Side-chain substitutions in a nanobody against a bacterial cupin

The target was a bacterial cupin type-1 domain-containing protein.

Target sequence: MTGELIIETFEAVAWKDFPHAPGVQYVDVEGSIFSPGPFLARVRFGAGMETRPHAHKAPFVDRNTVISGTLHVGIGDTFDRSKGVAVHAGGVVAIPPGMPHFAWSDEETVVHVHGEGPWISNA

Starting nanobody, numbered sequentially along the chain: QVQLVESGGGLVQPGGSLRLSCAASGFTSSPIIMGWYRQAPGKQRELVARFIFDGNTDYADSVKGRFTISGDNAKNTVYLQMNSLKPEDTAVYYCNALALRRGYLFESDDYWGQGTQVTVSS

Predicted structure:
């Protein structure tokens, strides 16, 4: 357990762009989305973002808290908008390791992602 | 064809220094993580250091303070400066690169170099 005090107000956000995923940006609050260990990141998804169905390797639990906008999340191996659940601001989703899922946003959507990393490259 | 080319290995005395380089070519999308692993005879391959495209780095505990990884994103090249070398650092050092598939956050491919020998001996 790190035990370090972290205070982040987001008064000025130094967004980093995801490589090869236009319209996706992030800032690391704790740790790194690419590294092992505890992490917390704020992630901005542009309008029209979607993921292909994927699953994360154990023991990672994919925890998202929606800060603004709406994150649509579906479970399964096939992208199918009719199976999505809208997670509005204030909502949370925690996806177990090994569970195939997909997501999309129809408007700019900001989330906090947190857990034991890595988040990216854990597929 | 994707290629990772390591250089800079060799024989050095304890306490000495070496600088390894790994140049990546043939990628459709630039690697997001490049790094070094090592494998000594009879041992499992272990992480040494990783350089993430955003400037963040990871190190194995056994090399912290002695090794420094750095990258040149414009050249798709990563460097490992190895100082205060010890006999236990003797191993084949492998370059590794992780590249995201274009347009996807979670689909990636791993690539490995052929390795370069580092020997620390009196």
């Amino acid at each position: 357990m790190t035990g370090e005090l972290i205070i982040e107000t987001f008064e000025a956000v130094a967004w980093k762009d995801f490589p090869h995923a236009p319209g996706v940006q992030y800032v690391d609050v704790e740790g790194s989305i690419f590294s092992p260990g505890p992490f917390l990141a704020r992630v901005r998804f542009g309008a029209g973002m979607e993921t292909r169905p994927h699953a994360h390797k154990a023991p990672f639990v994919d925890r998202n808290t929606v800060i603004s906008g709406t994150l649509h999340v579906g479970i399964g191996d096939t992208f199918d908008r009719s199976k999505g659940v809208a997670v509005h601001a204030g909502g949370v989703v925690a996806i177990p390791p090994g569970m195939p899922h997909f997501a999309w946003s129809d408007e700019e959507t900001v989330v906090h992602v947190h857990g034991e990393g890595p988040w990216i490259s854990n597929a | 064809q994707v290629q990772l080319v390591e250089s800079g290995g060799g024989l050095v005395q304890p306490g000495g220094s070496l600088r390894l380089s790994c140049a990546a070519s043939g990628f459709t999308s630039s690697p997001i993580i490049m790094g070094w692993y090592r494998q000594a005879p009879g041992k499992q391959r272990e992480l040494v250091a990783r350089f993430i495209f955003d400037g963040n780095t990871d190190y194995a505990d056994s090399v912290k303070g002695r090794f420094t990884i750095s990258g040149d994103n414009a050249k798709n090249t990563v460097y490992l400066q190895m100082n205060s070398l010890k006999p236990e650092d003797t191993a084949v050092y492998y370059c590794n690169a992780l590249a995201l598939r274009r347009g996807y956050l979670f689909e990636s491919d791993d690539y490995w170099g052929q390795g370069t020998q580092v020997t620390v001996s009196s």

All structures and outcomes described here were predicted by a model, and none was measured in an experiment.

1. F53->Y, in CDR2, lowered computed binding relative to the starting design, which remained the baseline. Binder F53 had rested against target P19 and F34, whereas the variant could not be placed with confidence. Tyrosine adds only a hydroxyl, so this nonpolar site may accommodate a polar group poorly.

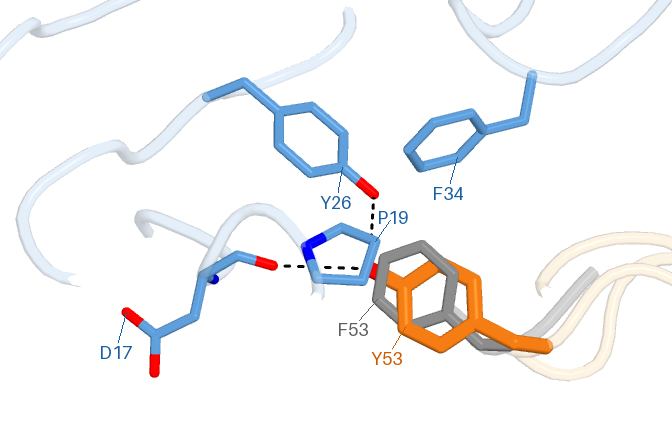
F53->Y, with the old side chain gray, the new one orange, and target P19, Y26 and F34 blue. In every panel, a dashed line is a polar contact in that particular model; the text follows the consensus of the predictions, so the two can differ.

2. N56->V + L100->F + G103->Y + E107->Y, spanning CDR2 and CDR3, was predicted to be harmful. Binder N56 and L100 had only grazed the target, but G103 had shared a backbone hydrogen bond with target H20, and E107 a salt bridge with target R52. No reliable complex emerged. Losing the charge or glycine's flexibility could have mattered, but neither was tested alone.

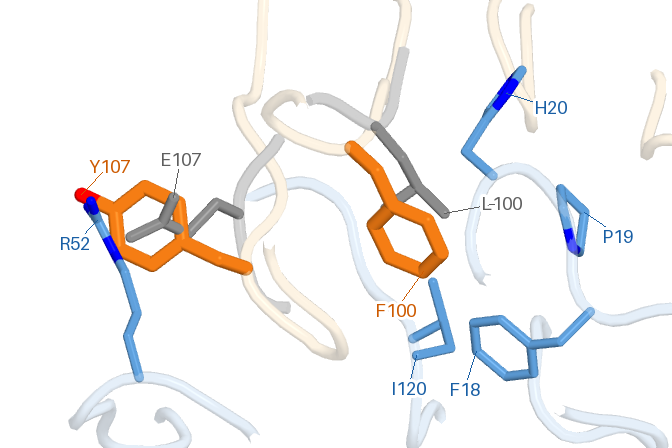
L100->F and E107->Y near target F18, H20, R52 and I120.

3. With Y104->V + L105->Y in CDR3, computed binding went down. Binder Y104 had lain against target R52, and L105 against target F18 and V24; the variant's placement was uncertain. Valine probably covered arginine less well than a ring did, while tyrosine may have fitted leucine's hydrophobic site badly.

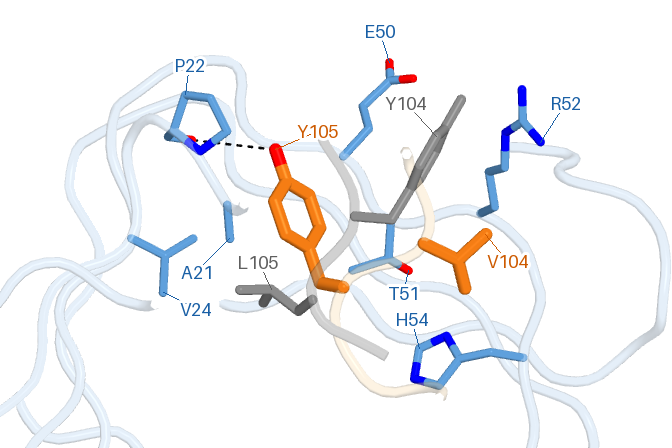
Y104->V and L105->Y beside target A21, V24 and R52.

4. I32->L + E107->F was expected to give a weaker binder. In CDR1, I32 had contacted target P19 and F34, while E107 in CDR3 had paired with target R52. Phenylalanine cannot form that salt bridge, but with two substitutions and no dependable structure, the cause remained open.

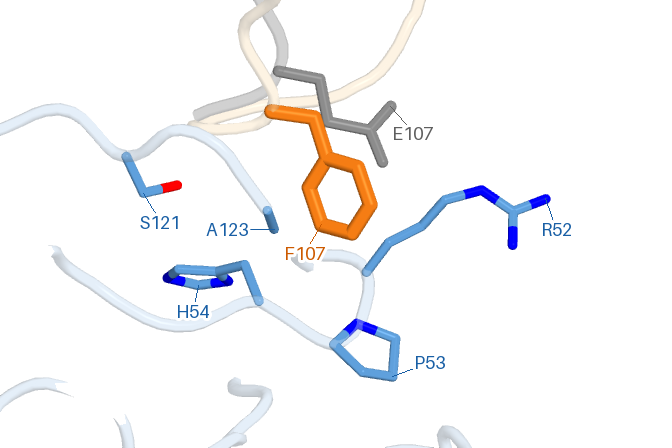
E107->F near target R52, H54 and A123.

5. S29->N + R102->E raised computed binding, and this variant became the baseline. In CDR1, N29 lay against target H20, as serine had. In CDR3, R102 had brushed the same histidine, whereas E102 made no persistent contact. The contacts did not explain the gain, and neither substitution could be credited alone.

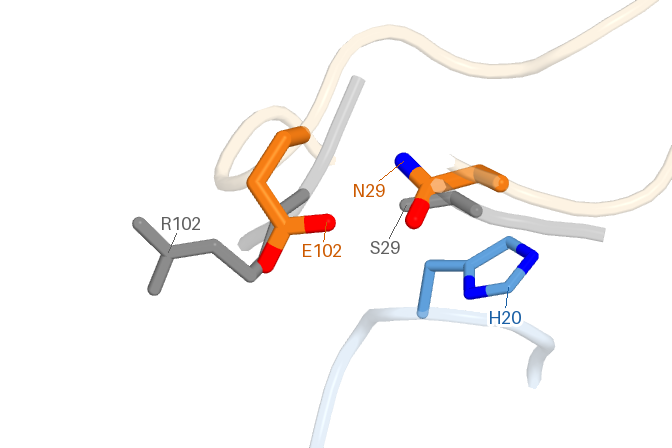
S29->N and R102->E with target H20.

6. D54->S, in CDR2, sent computed binding sharply down. Binder D54 had formed a salt bridge with target K16 and a hydrogen bond to target Y26, despite lying near the like-charged target D28. The serine variant had no trustworthy placement, suggesting that the carboxylate's favorable interactions outweighed any repulsion.

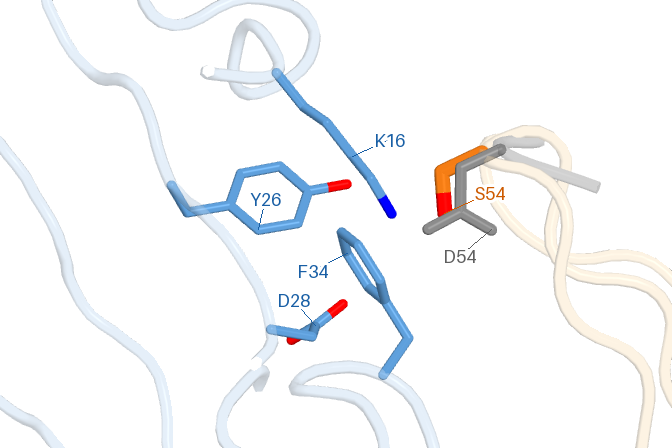
D54->S laid onto the earlier design's pose, with target K16, Y26 and D28.

7. On its own, L105->Y was predicted to be harmful. Leucine had nestled among target F18, V24 and M49, but tyrosine met target T51 instead. Binder F106 also lost its contact with target H54, which binder E107 picked up, and binder I32 reached target I120. The larger, more polar ring apparently suited the hydrophobic patch poorly, and the new contacts did not seem to compensate.

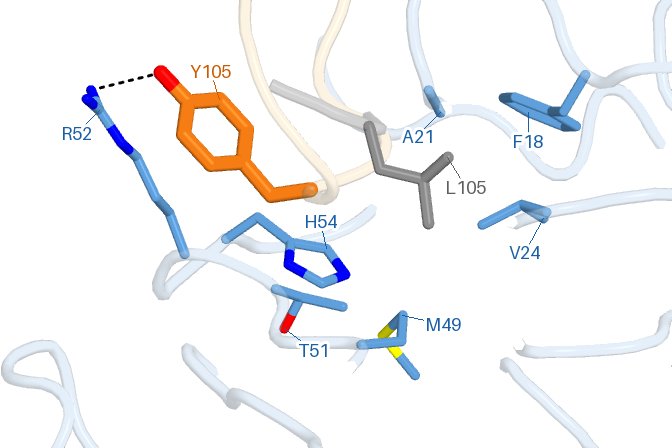
L105->Y among target F18, V24, M49 and T51.

8. N56->H, in CDR2, was predicted to be helpful and was carried forward. Asparagine had only skimmed target K16, D28 and S32, whereas histidine settled against S32. Its larger ring probably bridged a gap while remaining polar enough for these surroundings.

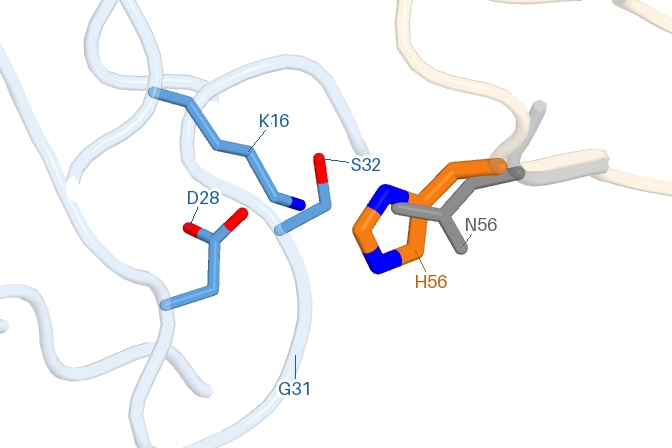
N56->H beside target K16, D28 and S32.

9. F53->A was expected to make a much weaker binder. In the baseline, the binder's phenyl ring had touched target P19, Y26 and F34; without it, no convincing complex was found. A methyl group presumably left this space unfilled. Together with the tyrosine variant, this suggested a need for both bulk and a nonpolar tip.

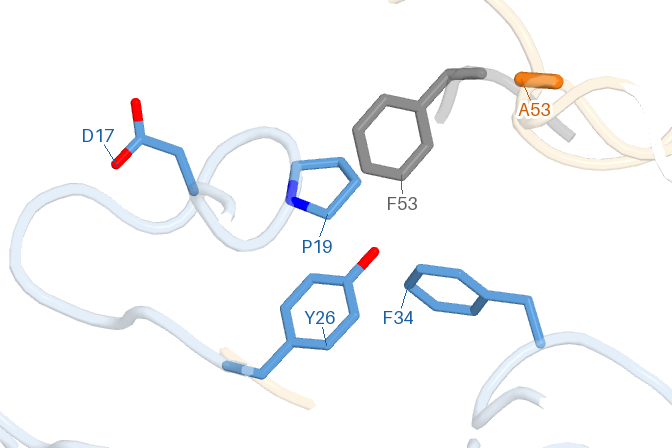
F53->A facing target P19, Y26 and F34.

10. After I32->L + L98->I + L105->Y + F106->Y, computed binding fell steeply. Binder residue 32 kept target P19 but lost F34, and residue 98 shifted from target N122 to I120. Residue 105 exchanged target F18, A21 and V24 for W119. Residue 106 kept target H54 and gained R52 and a backbone hydrogen bond with S121, but lost target T51, H56, W119 and I120. Binder F53 also parted from target Y26. Disrupted hydrophobic packing was a likely cause, although each substitution's share was unknown.

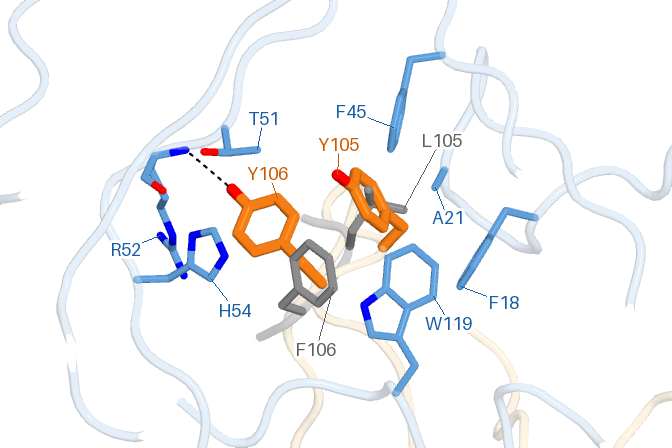
L105->Y and F106->Y with target F18, R52, H54 and W119.

11. I33->V + L98->E + A99->V + L105->M was expected to yield a stronger binder, and all four entered the baseline. Binder M105 retained target F18 and V24 and traded A21 for W119. Binder V33 lost isoleucine's contact with target F34, E98 left target N122 and only grazed S121, and position 99 still made no lasting contact. Binder N29 lost a hydrogen bond to target H20. Flexible, nonpolar methionine may have fitted the patch better, but its contribution was not isolated.

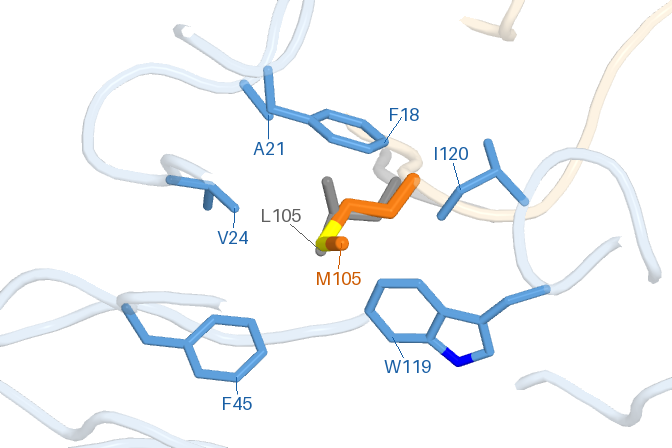
L105->M among target F18, V24 and W119.

12. I32->L alone brought computed binding down. The binder's leucine preserved the contacts with target P19 and F34 and added I120, so the contacts offered no clear explanation. Isoleucine's branching near the backbone may have supported the shape of CDR1 better.

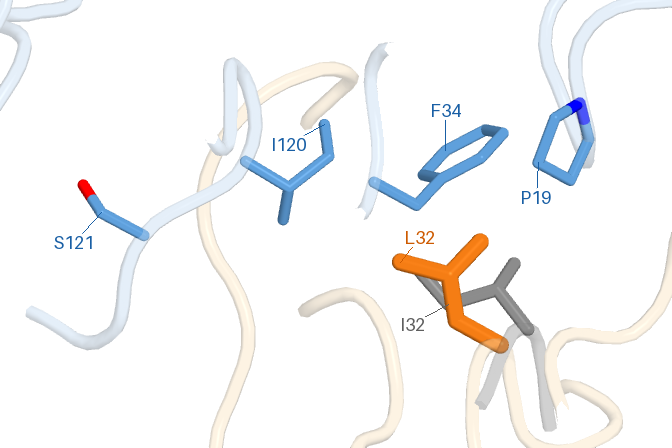
I32->L beside target P19, F34 and I120.

13. D54->T + E98->D was predicted to be very harmful. Binder E98 had made only glancing contact with target S121, whereas D54 had engaged target K16 and Y26. The variant could not be positioned reliably. Given the earlier serine result, loss of the charge at position 54 was the likelier cause.

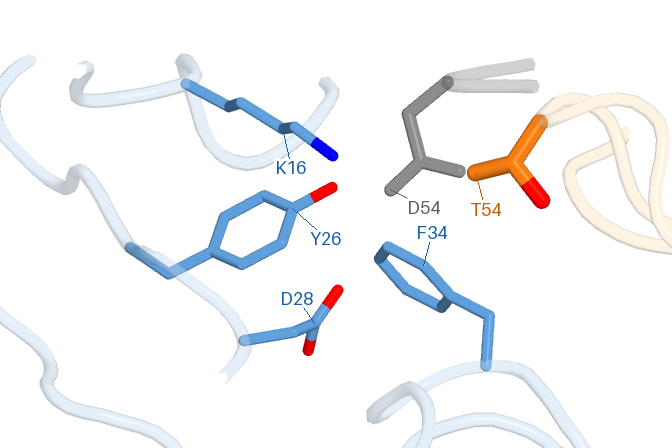
D54->T near target K16, Y26 and D28.

14. With I52->T + Y104->H, computed binding dropped a long way. Binder T52 still touched target F34, and H104 still lay against target R52, but without tyrosine's hydrogen bond. Meanwhile, binder D54 gained contact with target F34, and the binder's G103 backbone bonded to target R52. Poorer nonpolar coverage of F34, the missing tyrosine bond, or both could have outweighed these additions.

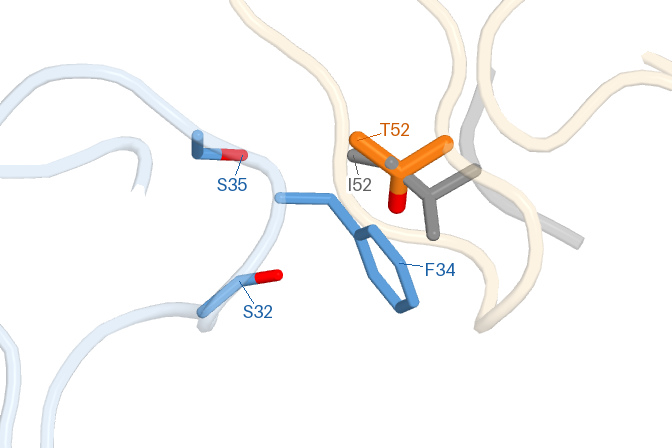
I52->T beside target S32, F34 and S35.

15. F53->S + H56->N + M105->L + E107->L was expected to produce a far weaker binder. Binder S53 lost the ring's contacts with target P19, Y26 and F34. Binder H56 had leaned on target D28 and S32, but asparagine scarcely reached S32. Binder L105 kept target F18 and V24 while exchanging W119 for A21 and M49, and residue 107 moved from target A123 to S121. The alanine variant made removal of F53 a plausible main cause, though the other substitutions may have contributed.

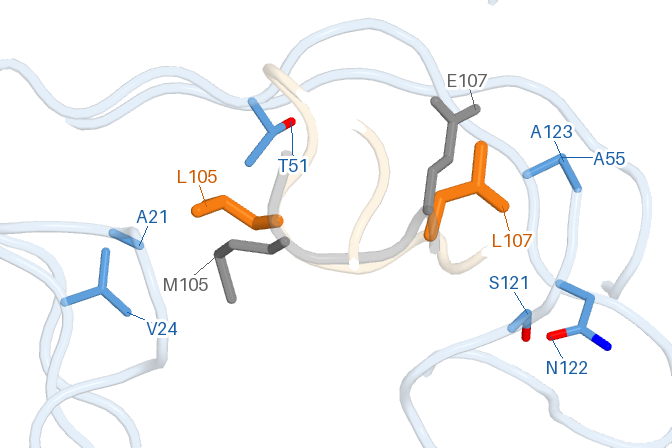
M105->L and E107->L with target A21, V24, S121 and A123.

16. I32->L + E107->P was predicted to be strongly harmful. Binder L32 kept target F34 but traded P19 for I120, while P107 added target R52 and N122 to the existing A123 contact. Elsewhere, binder D54 lost its bonds to target K16 and Y26 and its proximity to D28, binder D58 came against target S35 and P36, and binder R101 approached the like-charged target R52. Such scattered changes suggested a shifted interface, perhaps because proline constrained CDR3.

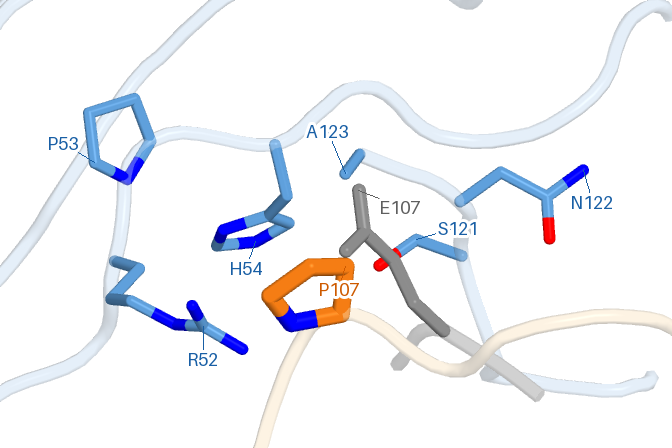
E107->P near target R52, N122 and A123.

The best design overall was variant 11, carrying S29->N + I33->V + N56->H + L98->E + A99->V + R102->E + L105->M. It was expected to be a much stronger binder than the starting nanobody, and its interface was predicted with moderate confidence.

Final sequence: QVQLVESGGGLVQPGGSLRLSCAASGFTNSPIVMGWYRQAPGKQRELVARFIFDGHTDYADSVKGRFTISGDNAKNTVYLQMNSLKPEDTAVYYCNAEVLREGYMFESDDYWGQGTQVTVSS

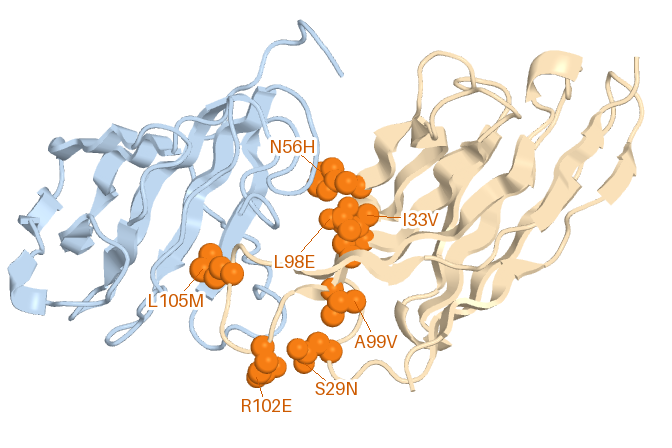
The final complex, with the target pale blue, the binder pale orange, and side chains that differ from the start as orange spheres.

In CDR2, the predictions favored phenylalanine at binder position 53 against target P19, Y26 and F34, aspartate at 54 to engage target K16 and Y26, and histidine at 56 beside target D28 and S32. Isoleucines at binder positions 32 and 52 completed the nonpolar cover of target F34, although only position 32 was tested alone.

In CDR3, they favored a flexible, nonpolar side chain at 105 against target F18, V24 and W119. The best design also retained Y104, hydrogen-bonded to target R52, and F106, whose ring met target H54, H56, W119 and I120 while its backbone bonded to target S121 through A123. Support for these two aromatic residues came only from combined substitutions.

The predictions disfavored shrinking or hydroxylating binder F53, neutralizing D54, and placing leucine at 32 or tyrosine at 105. Every variant that replaced E107 also lost computed binding, though always alongside other substitutions.